A minibinder's interface with a DUF1569 domain-containing protein

The starting design is an 87-residue minibinder that lays two helices against its target, a DUF1569 domain-containing protein. All structures and binding outcomes described here are computed rather than measured.

Target sequence: MIKTILDPKLRDETIQRVQQLKSNLIPIWGTMNAYQMLKHCRLFEAWIHGIGEWDYSSSRSTPLQAAEALANITSDDTPLMLFAPSSEILIVTDTEGDFETEKNTWIDYLKRYKSYSNPAFVHDFFGKMTKEQIGILAYKHTDHHLRQFGV

Starting design: MEDPEDRSRFFRFILRMLLASREAMKAEIARLEAELEEAERNGEDSEEAKAQVRYRLEIIRPNLEEVLKKIADHSENKRARLAAFDQ

Predicted structure:
Amino acid sequence: MIKTILDPKLRDETIQRVQQLKSNLIPIWGTMNAYQMLKHCRLFEAWIHGIGEWDYSSSRSTPLQAAEALANITSDDTPLMLFAPSSEILIVTDTEGDFETEKNTWIDYLKRYKSYSNPAFVHDFFGKMTKEQIGILAYKHTDHHLRQFGV
Amino acid sequence: MEDPEDRSRFFRFILRMLLASREAMKAEIARLEAELEEAERNGEDSEEAKAQVRYRLEIIRPNLEEVLKKIADHSENKRARLAAFDQ
Repeated sequence: MIKTILDPKLRDETIQRVQQLKSNLIPIWGTMNAYQMLKHCRLFEAWIHGIGEWDYSSSRSTPLQAAEALANITSDDTPLMLFAPSSEILIVTDTEGDFETEKNTWIDYLKRYKSYSNPAFVHDFFGKMTKEQIGILAYKHTDHHLRQFGV
Repeated sequence: MEDPEDRSRFFRFILRMLLASREAMKAEIARLEAELEEAERNGEDSEEAKAQVRYRLEIIRPNLEEVLKKIADHSENKRARLAAFDQ
């Protein structure tokens, strides 16, 4: 079975991993510090859930690229090492901030997958996605960044 | 029914992502190796700080090898597909 954040057991396990994050952790790869990774992930979840003001009309892919990439990313449990960096709207330049607030907000947004609904959501690369596809992507995105910080 | 040109575009897209990941990991390894060399030469960095750099290299190097393997496999699968098409 393909891992999804919609699975309550896997979601709880993922939240426990997020709870282990400390502000002094060093990334295993990449240039983001722990605060930047938390804020990036919180913004990703806010975007997916529609929390805040989001414009879903932009696209950085052709329909053909989107359809093939979406099928590939949702076909198995392969971790996210094959895809481009995050959308410009998710780039974090702040180098510091309220670590615990970002972590707790991210955890709150992860819990909201219990009753996920945002029919307006359109991914700026993958396009329109089913709830099941969103669940797979959100798990892979979260898992990728948690592994990045050793948790 | 799948369009062969769409599949070719997807293969090229995947290869582009693998190559970008390869270059990013090579650059990170080089940076960490230079950092460790400087720390050992300087003598002022803690053994814990140097151990952390070594640990990051220990994790990243096998991931680079995995990407290199995927690039090689991707190229071989493309050649096999093209050869089968010519049959």

On the binder's first helix, D6 rests against target L64, F10 against target E68, A69 and N72, and F13 against target F125. The second helix meets target loops: R56 and I59 touch target I28, I60 touches target W29, and V67 touches target M81. Each design below makes replacements in the best binder so far, called the parent.

The first design combines F10->P and L18->G. F10 lies against a helical stretch of the target, while L18 has no stable contact. The predicted interface is about as stable as before, and the parent stays. The binder shifts: P10 meets target L64 and Q65, G18 grazes target M81, and D6 leaves target L64. Proline and glycine usually destabilize helices, so this tolerance is hard to explain.

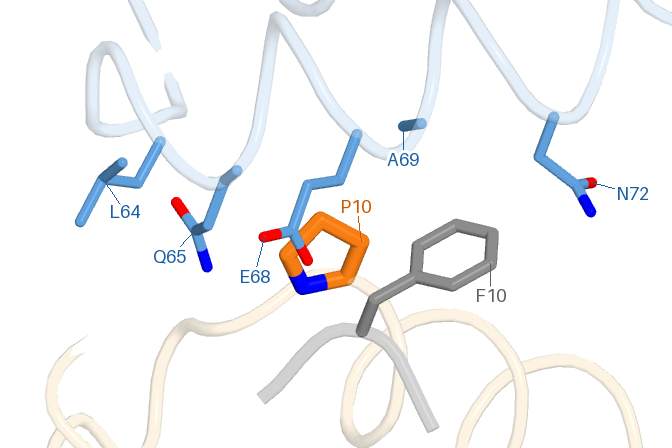
F10->P, with the old side chain gray, the new one orange, and target L64, Q65, E68, A69 and N72 blue. Each close-up shows one of several predicted models, with close polar atoms joined by dashes; a bond that most other predictions lack is treated as absent in the text.

R56->K and I60->N replace an arginine that touches target I28 and hydrogen-bonds to the backbone of target P27, and an isoleucine resting on target W29. The pair is predicted to weaken the interaction. The binder can no longer be placed reliably, perhaps because lysine has less reach than arginine, or because polar asparagine suits the tryptophan ring poorly.

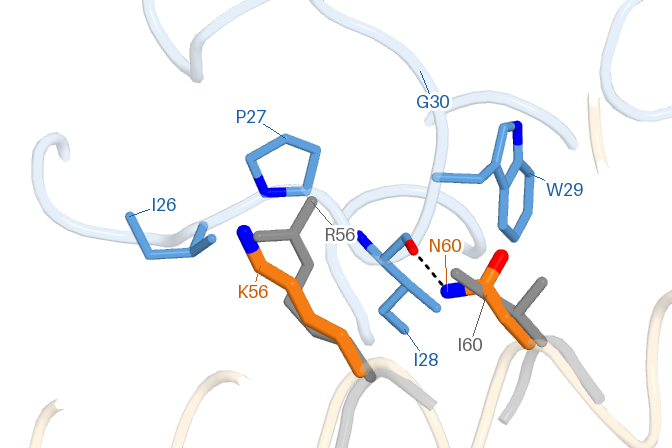
R56->K and I60->N beside target P27, I28 and W29.

R9->E reverses a charge that grazes target L64, and I59->T shrinks a side chain on target I28. Put simply, this binder is expected to stick about as before, so the parent remains. E9 brushes target Q65, and T59 meets target I28 and W29. Threonine is branched like isoleucine, which may preserve the fit.

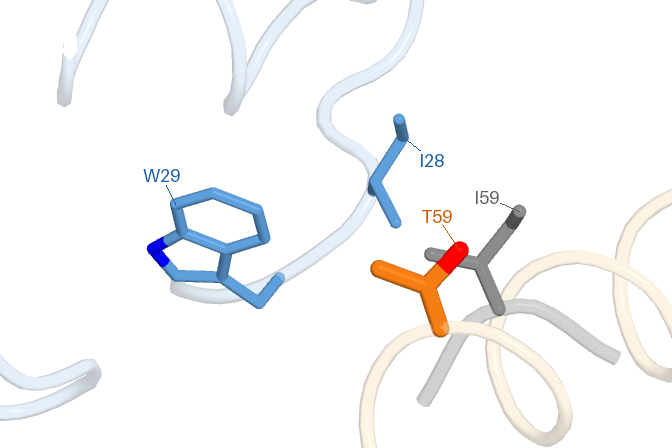
I59->T beside target I28 and W29.

D6->E lengthens the acid lying on target L64, while R56->Y replaces the arginine at target P27 and I28. Against the target, this design is predicted to perform worse than the parent. No dependable binding arrangement emerges. A rigid ring may fail to reproduce arginine's backbone hydrogen bond, although D6->E could also contribute.

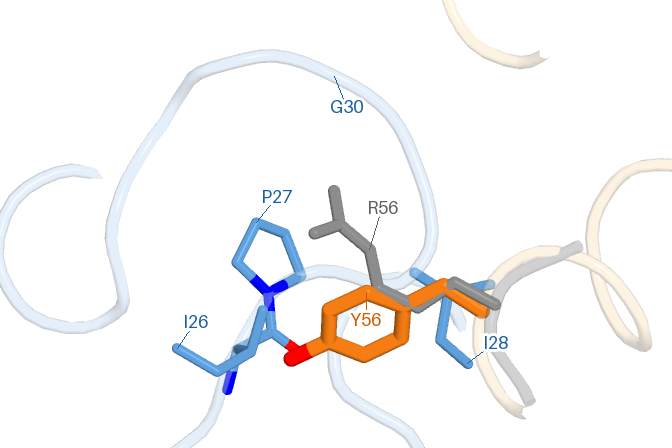
R56->Y, laid onto the parent's pose, near target P27, I28 and G30.

F10->I removes the ring on target E68, A69 and N72, and L18->Y enlarges a residue without a steady partner. Introducing both raises the predicted affinity, and this design becomes the parent. I10 sits against target L64 and E68, and Y18 reaches target M81. Binder F13 also gains target Q65, and binder I14 gains target E68. The smaller residue may let the helix settle while tyrosine covers the methionine, but their contributions cannot be separated.

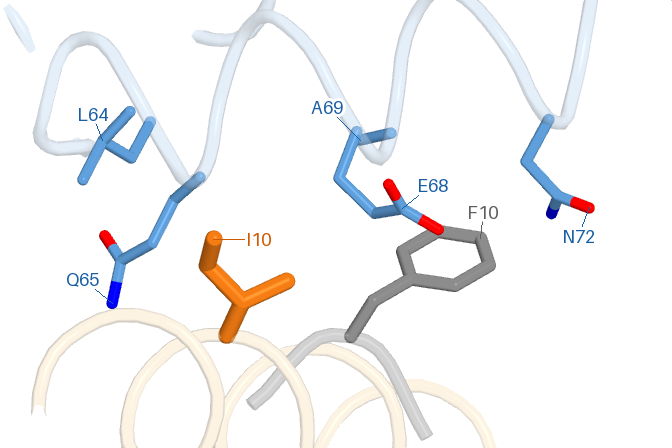
F10->I among target L64, Q65, E68, A69 and N72.

F13->R replaces the ring touching target Q65 and F125, and R56->L removes the arginine now hydrogen-bonded to the backbone of target I28. Predicted binding moves sharply downward. The binder finds no convincing placement, plausibly because a charge replaces aromatic packing and leucine's side chain cannot donate a hydrogen bond.

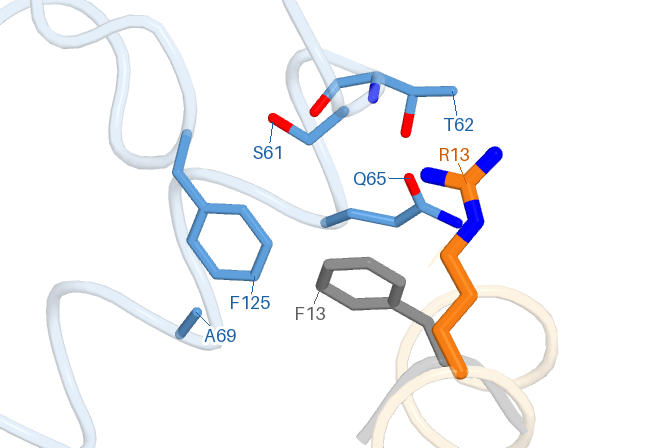
F13->R, laid onto the parent's pose, near target S61, Q65 and F125.

I60->L alone moves the branch point of the side chain on target W29. The modelled interface is less stable. L60 still touches that tryptophan, but the binder shifts, suggesting that shape matters here as well as hydrophobicity.

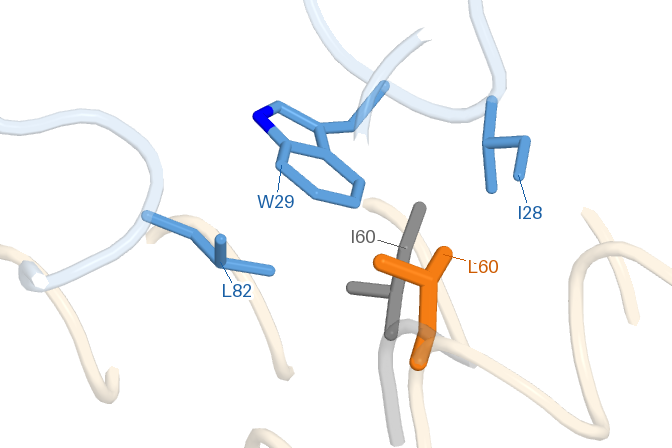
I60->L beside target I28, W29 and L82.

R9->L changes a residue with no lasting contact, while F13->Y adds a hydroxyl to the ring on target Q65 and F125. Together they weaken the computed interaction. L9 remains unengaged, and Y13 keeps target F125 but loses target Q65. The hydroxyl may fit poorly, though losing the arginine could matter too.

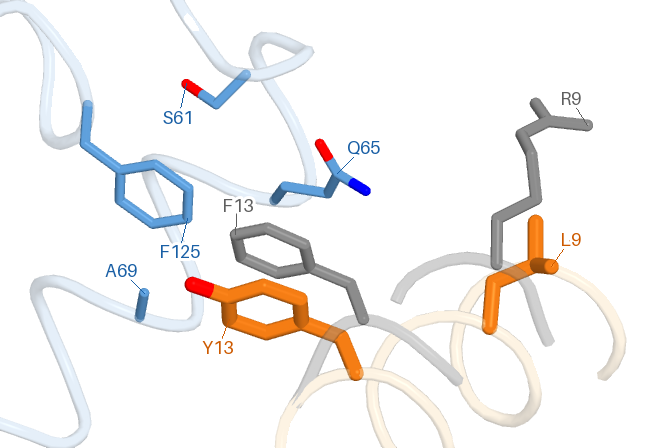
F13->Y and R9->L, with target S61, Q65, A69 and F125.

K78->F replaces a second-helix lysine that makes no consistent target contact. This binder is predicted to stick far more tightly and becomes the parent. F78 has no steady partner on the target either, although binder F13 gains target S61. The contacts do not explain so large a gain; better packing within the binder is one possibility.

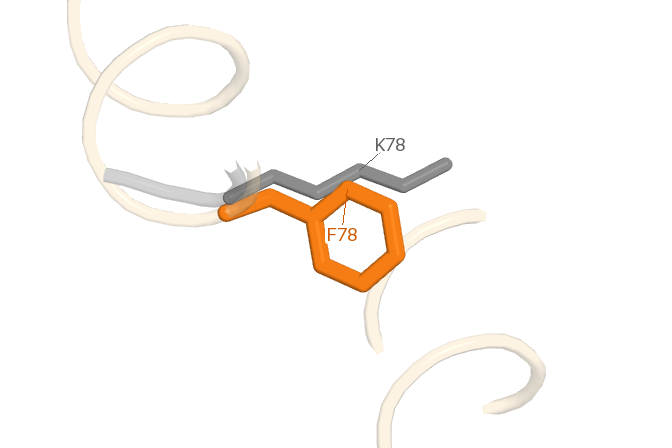
K78->F, with no target residue near enough to draw.

M17->F and E28->N alter first-helix residues lying on target F125 and F83, respectively. In prediction, this design performs far worse than the parent. Its placement becomes uncertain. Phenylalanine may be too rigid for the space methionine fills, or asparagine too short to lie along target F83.

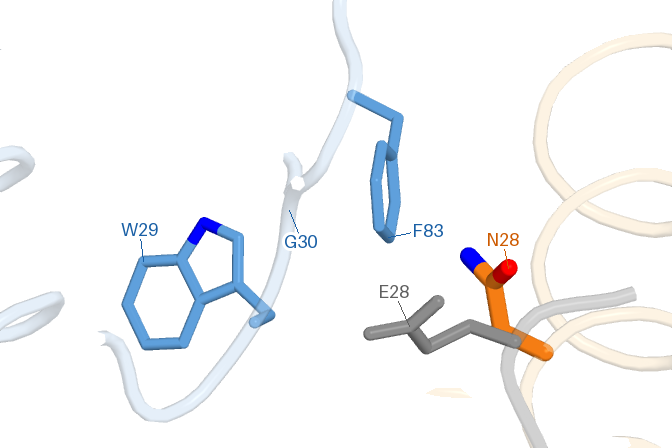
E28->N, laid onto the parent's pose, near target W29, G30 and F83.

R9->M removes the charge from a side chain that only skims target Q65. Introducing it lowers the predicted affinity. M9 lightly touches target T62 and Q65, while binder F13 loses target S61. This peripheral position may therefore influence how the nearby ring sits.

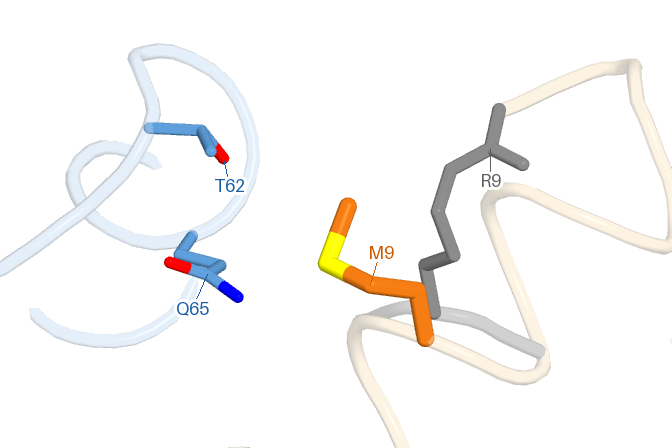
R9->M beside target T62 and Q65.

I10->Y enlarges the residue on target L64 and E68, and F13->T shrinks the one on target S61, Q65 and F125. The direction of predicted binding is steeply downward. Y10 meets target E68 and A69, and T13 hydrogen-bonds to target Q65, but binder I14 loses target E68 and A69, and binder M17 loses target F125. The new hydrogen bond apparently cannot repay the packing lost along the helix.

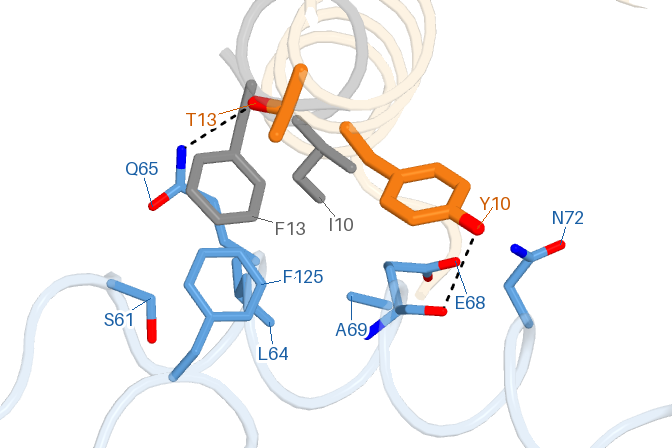
I10->Y and F13->T, with target L64, Q65, E68, A69 and F125.

E28->G deletes the side chain on target F83, while R56->K replaces the arginine bonded to the backbone of target I28. The predicted interface is far less stable. No reliable pose remains. Both designs carrying K56 fare poorly, hinting that positive charge alone is insufficient, though neither isolates that replacement.

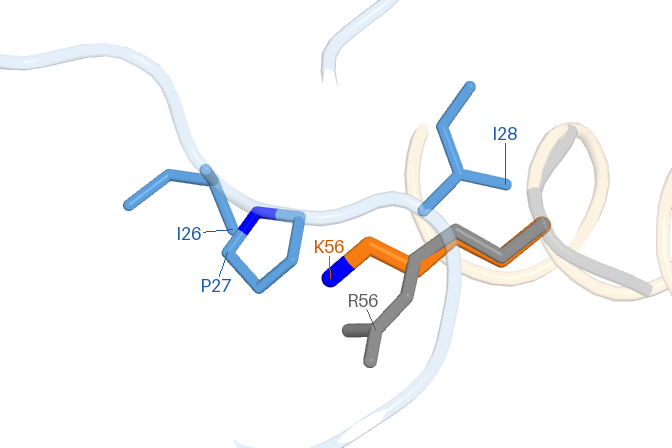
R56->K, laid onto the parent's pose, near target I26, P27 and I28.

F13->Y again alters the ring on target S61, Q65 and F125, now alongside S21->R, at a serine that touches target M81 and hydrogen-bonds to the backbone of target L82. The pair greatly weakens the modelled interaction. The binder has no well-defined position. Arginine probably crowds a site suited to serine, adding to any cost of the tyrosine.

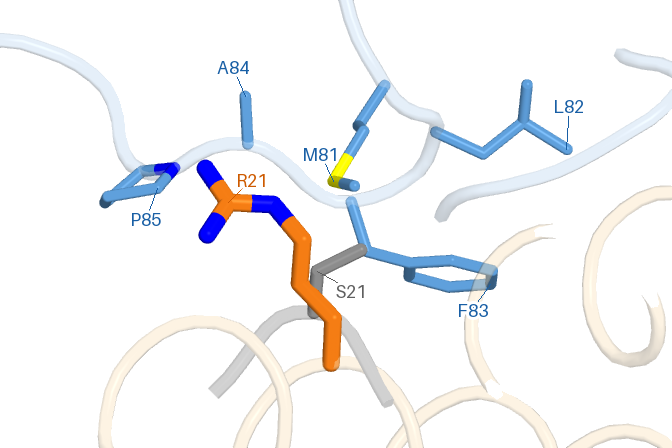
S21->R beside target M81, L82, F83 and P85.

E28->K reverses the charge lying against target F83, and Y55->I removes a ring resting on target I28. Put simply, this binder is expected to stick much less tightly. It cannot be positioned with confidence, possibly because its hold on two target loops is disturbed at once.

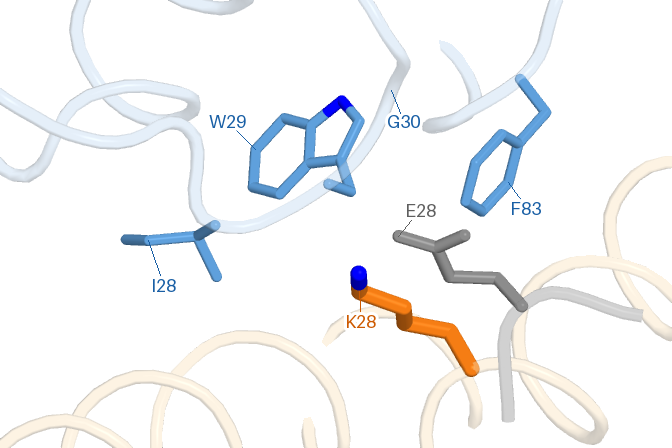
E28->K near target I28, W29, G30 and F83.

A24->G removes a methyl group touching target F83, and R31->M changes a residue with no persistent contact. This design is predicted to perform better than the parent and takes its place. G24 only grazes target F83 and M31 remains unengaged, but binder A20 now meets target P85. Losing the methyl may let the helix approach this loop, although an indirect effect of M31 is also possible.

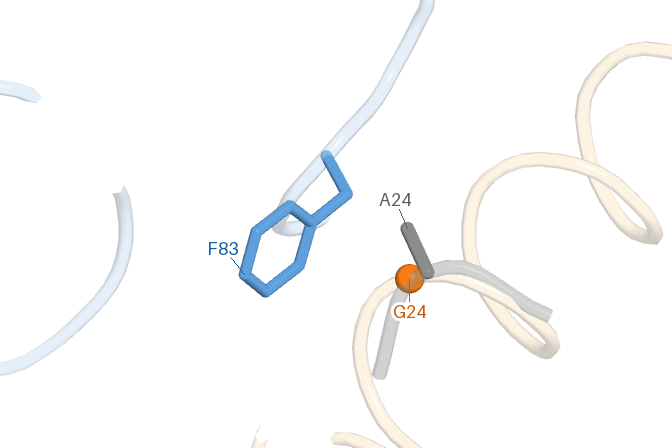
A24->G beside target F83.

A20->E puts an acid where alanine meets target P85, and R56->Y replaces the arginine bonded to the backbone of target I28. Introducing them greatly lowers the predicted affinity. No trustworthy pose results. Glutamate may be too large and polar beside the proline, and tyrosine may again be a poor substitute for arginine.

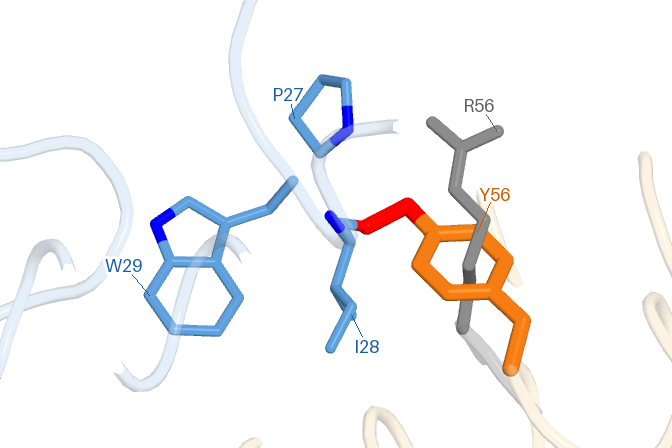
R56->Y beside target P27, I28 and W29.

The best design overall carries F10->I, L18->Y, A24->G, R31->M and K78->F. It is predicted to bind far better than the starting design, with a confidently modelled interface.

Final design: MEDPEDRSRIFRFILRMYLASREGMKAEIAMLEAELEEAERNGEDSEEAKAQVRYRLEIIRPNLEEVLKKIADHSENFRARLAAFDQ

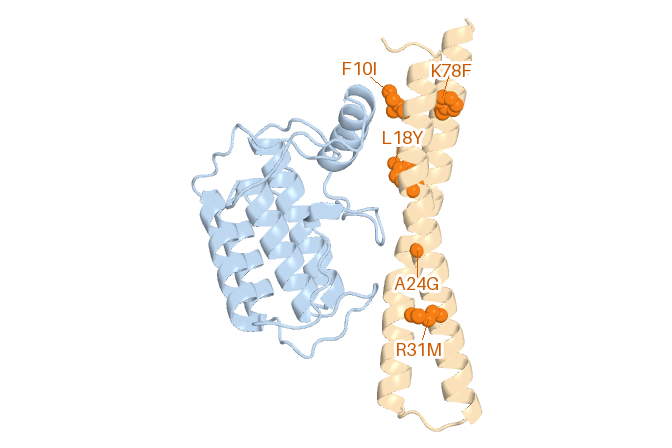
The final complex, with the target pale blue, the binder pale orange, and side chains that differ from the start as orange spheres.

The predictions favor a largely hydrophobic first helix, with branched I10 and I14 against the target's L64 to A69 stretch, aromatic F13 and flexible M17 on target F125, and Y18 on target M81. Small residues at binder positions 20, 21 and 24 appear to suit the target loop from M81 to P85. On the second helix, Y55, I59 and I60 cover target I28 and W29, with isoleucine preferred to leucine at position 60. Binder S21, E28 and R56 add hydrogen bonds to the target backbone at L82, G30 and I28, respectively. Outside the main interface, the predictions prefer phenylalanine to lysine at binder position 78, and arginine to methionine at position 9.

They disfavor designs that put large charged residues at binder positions 20 or 21, or that replace binder F13, E28 or R56. Those replacements always came paired with another, so their individual costs are uncertain, but the pattern favors keeping close nonpolar packing together with the polar side chains that reach the target's backbone.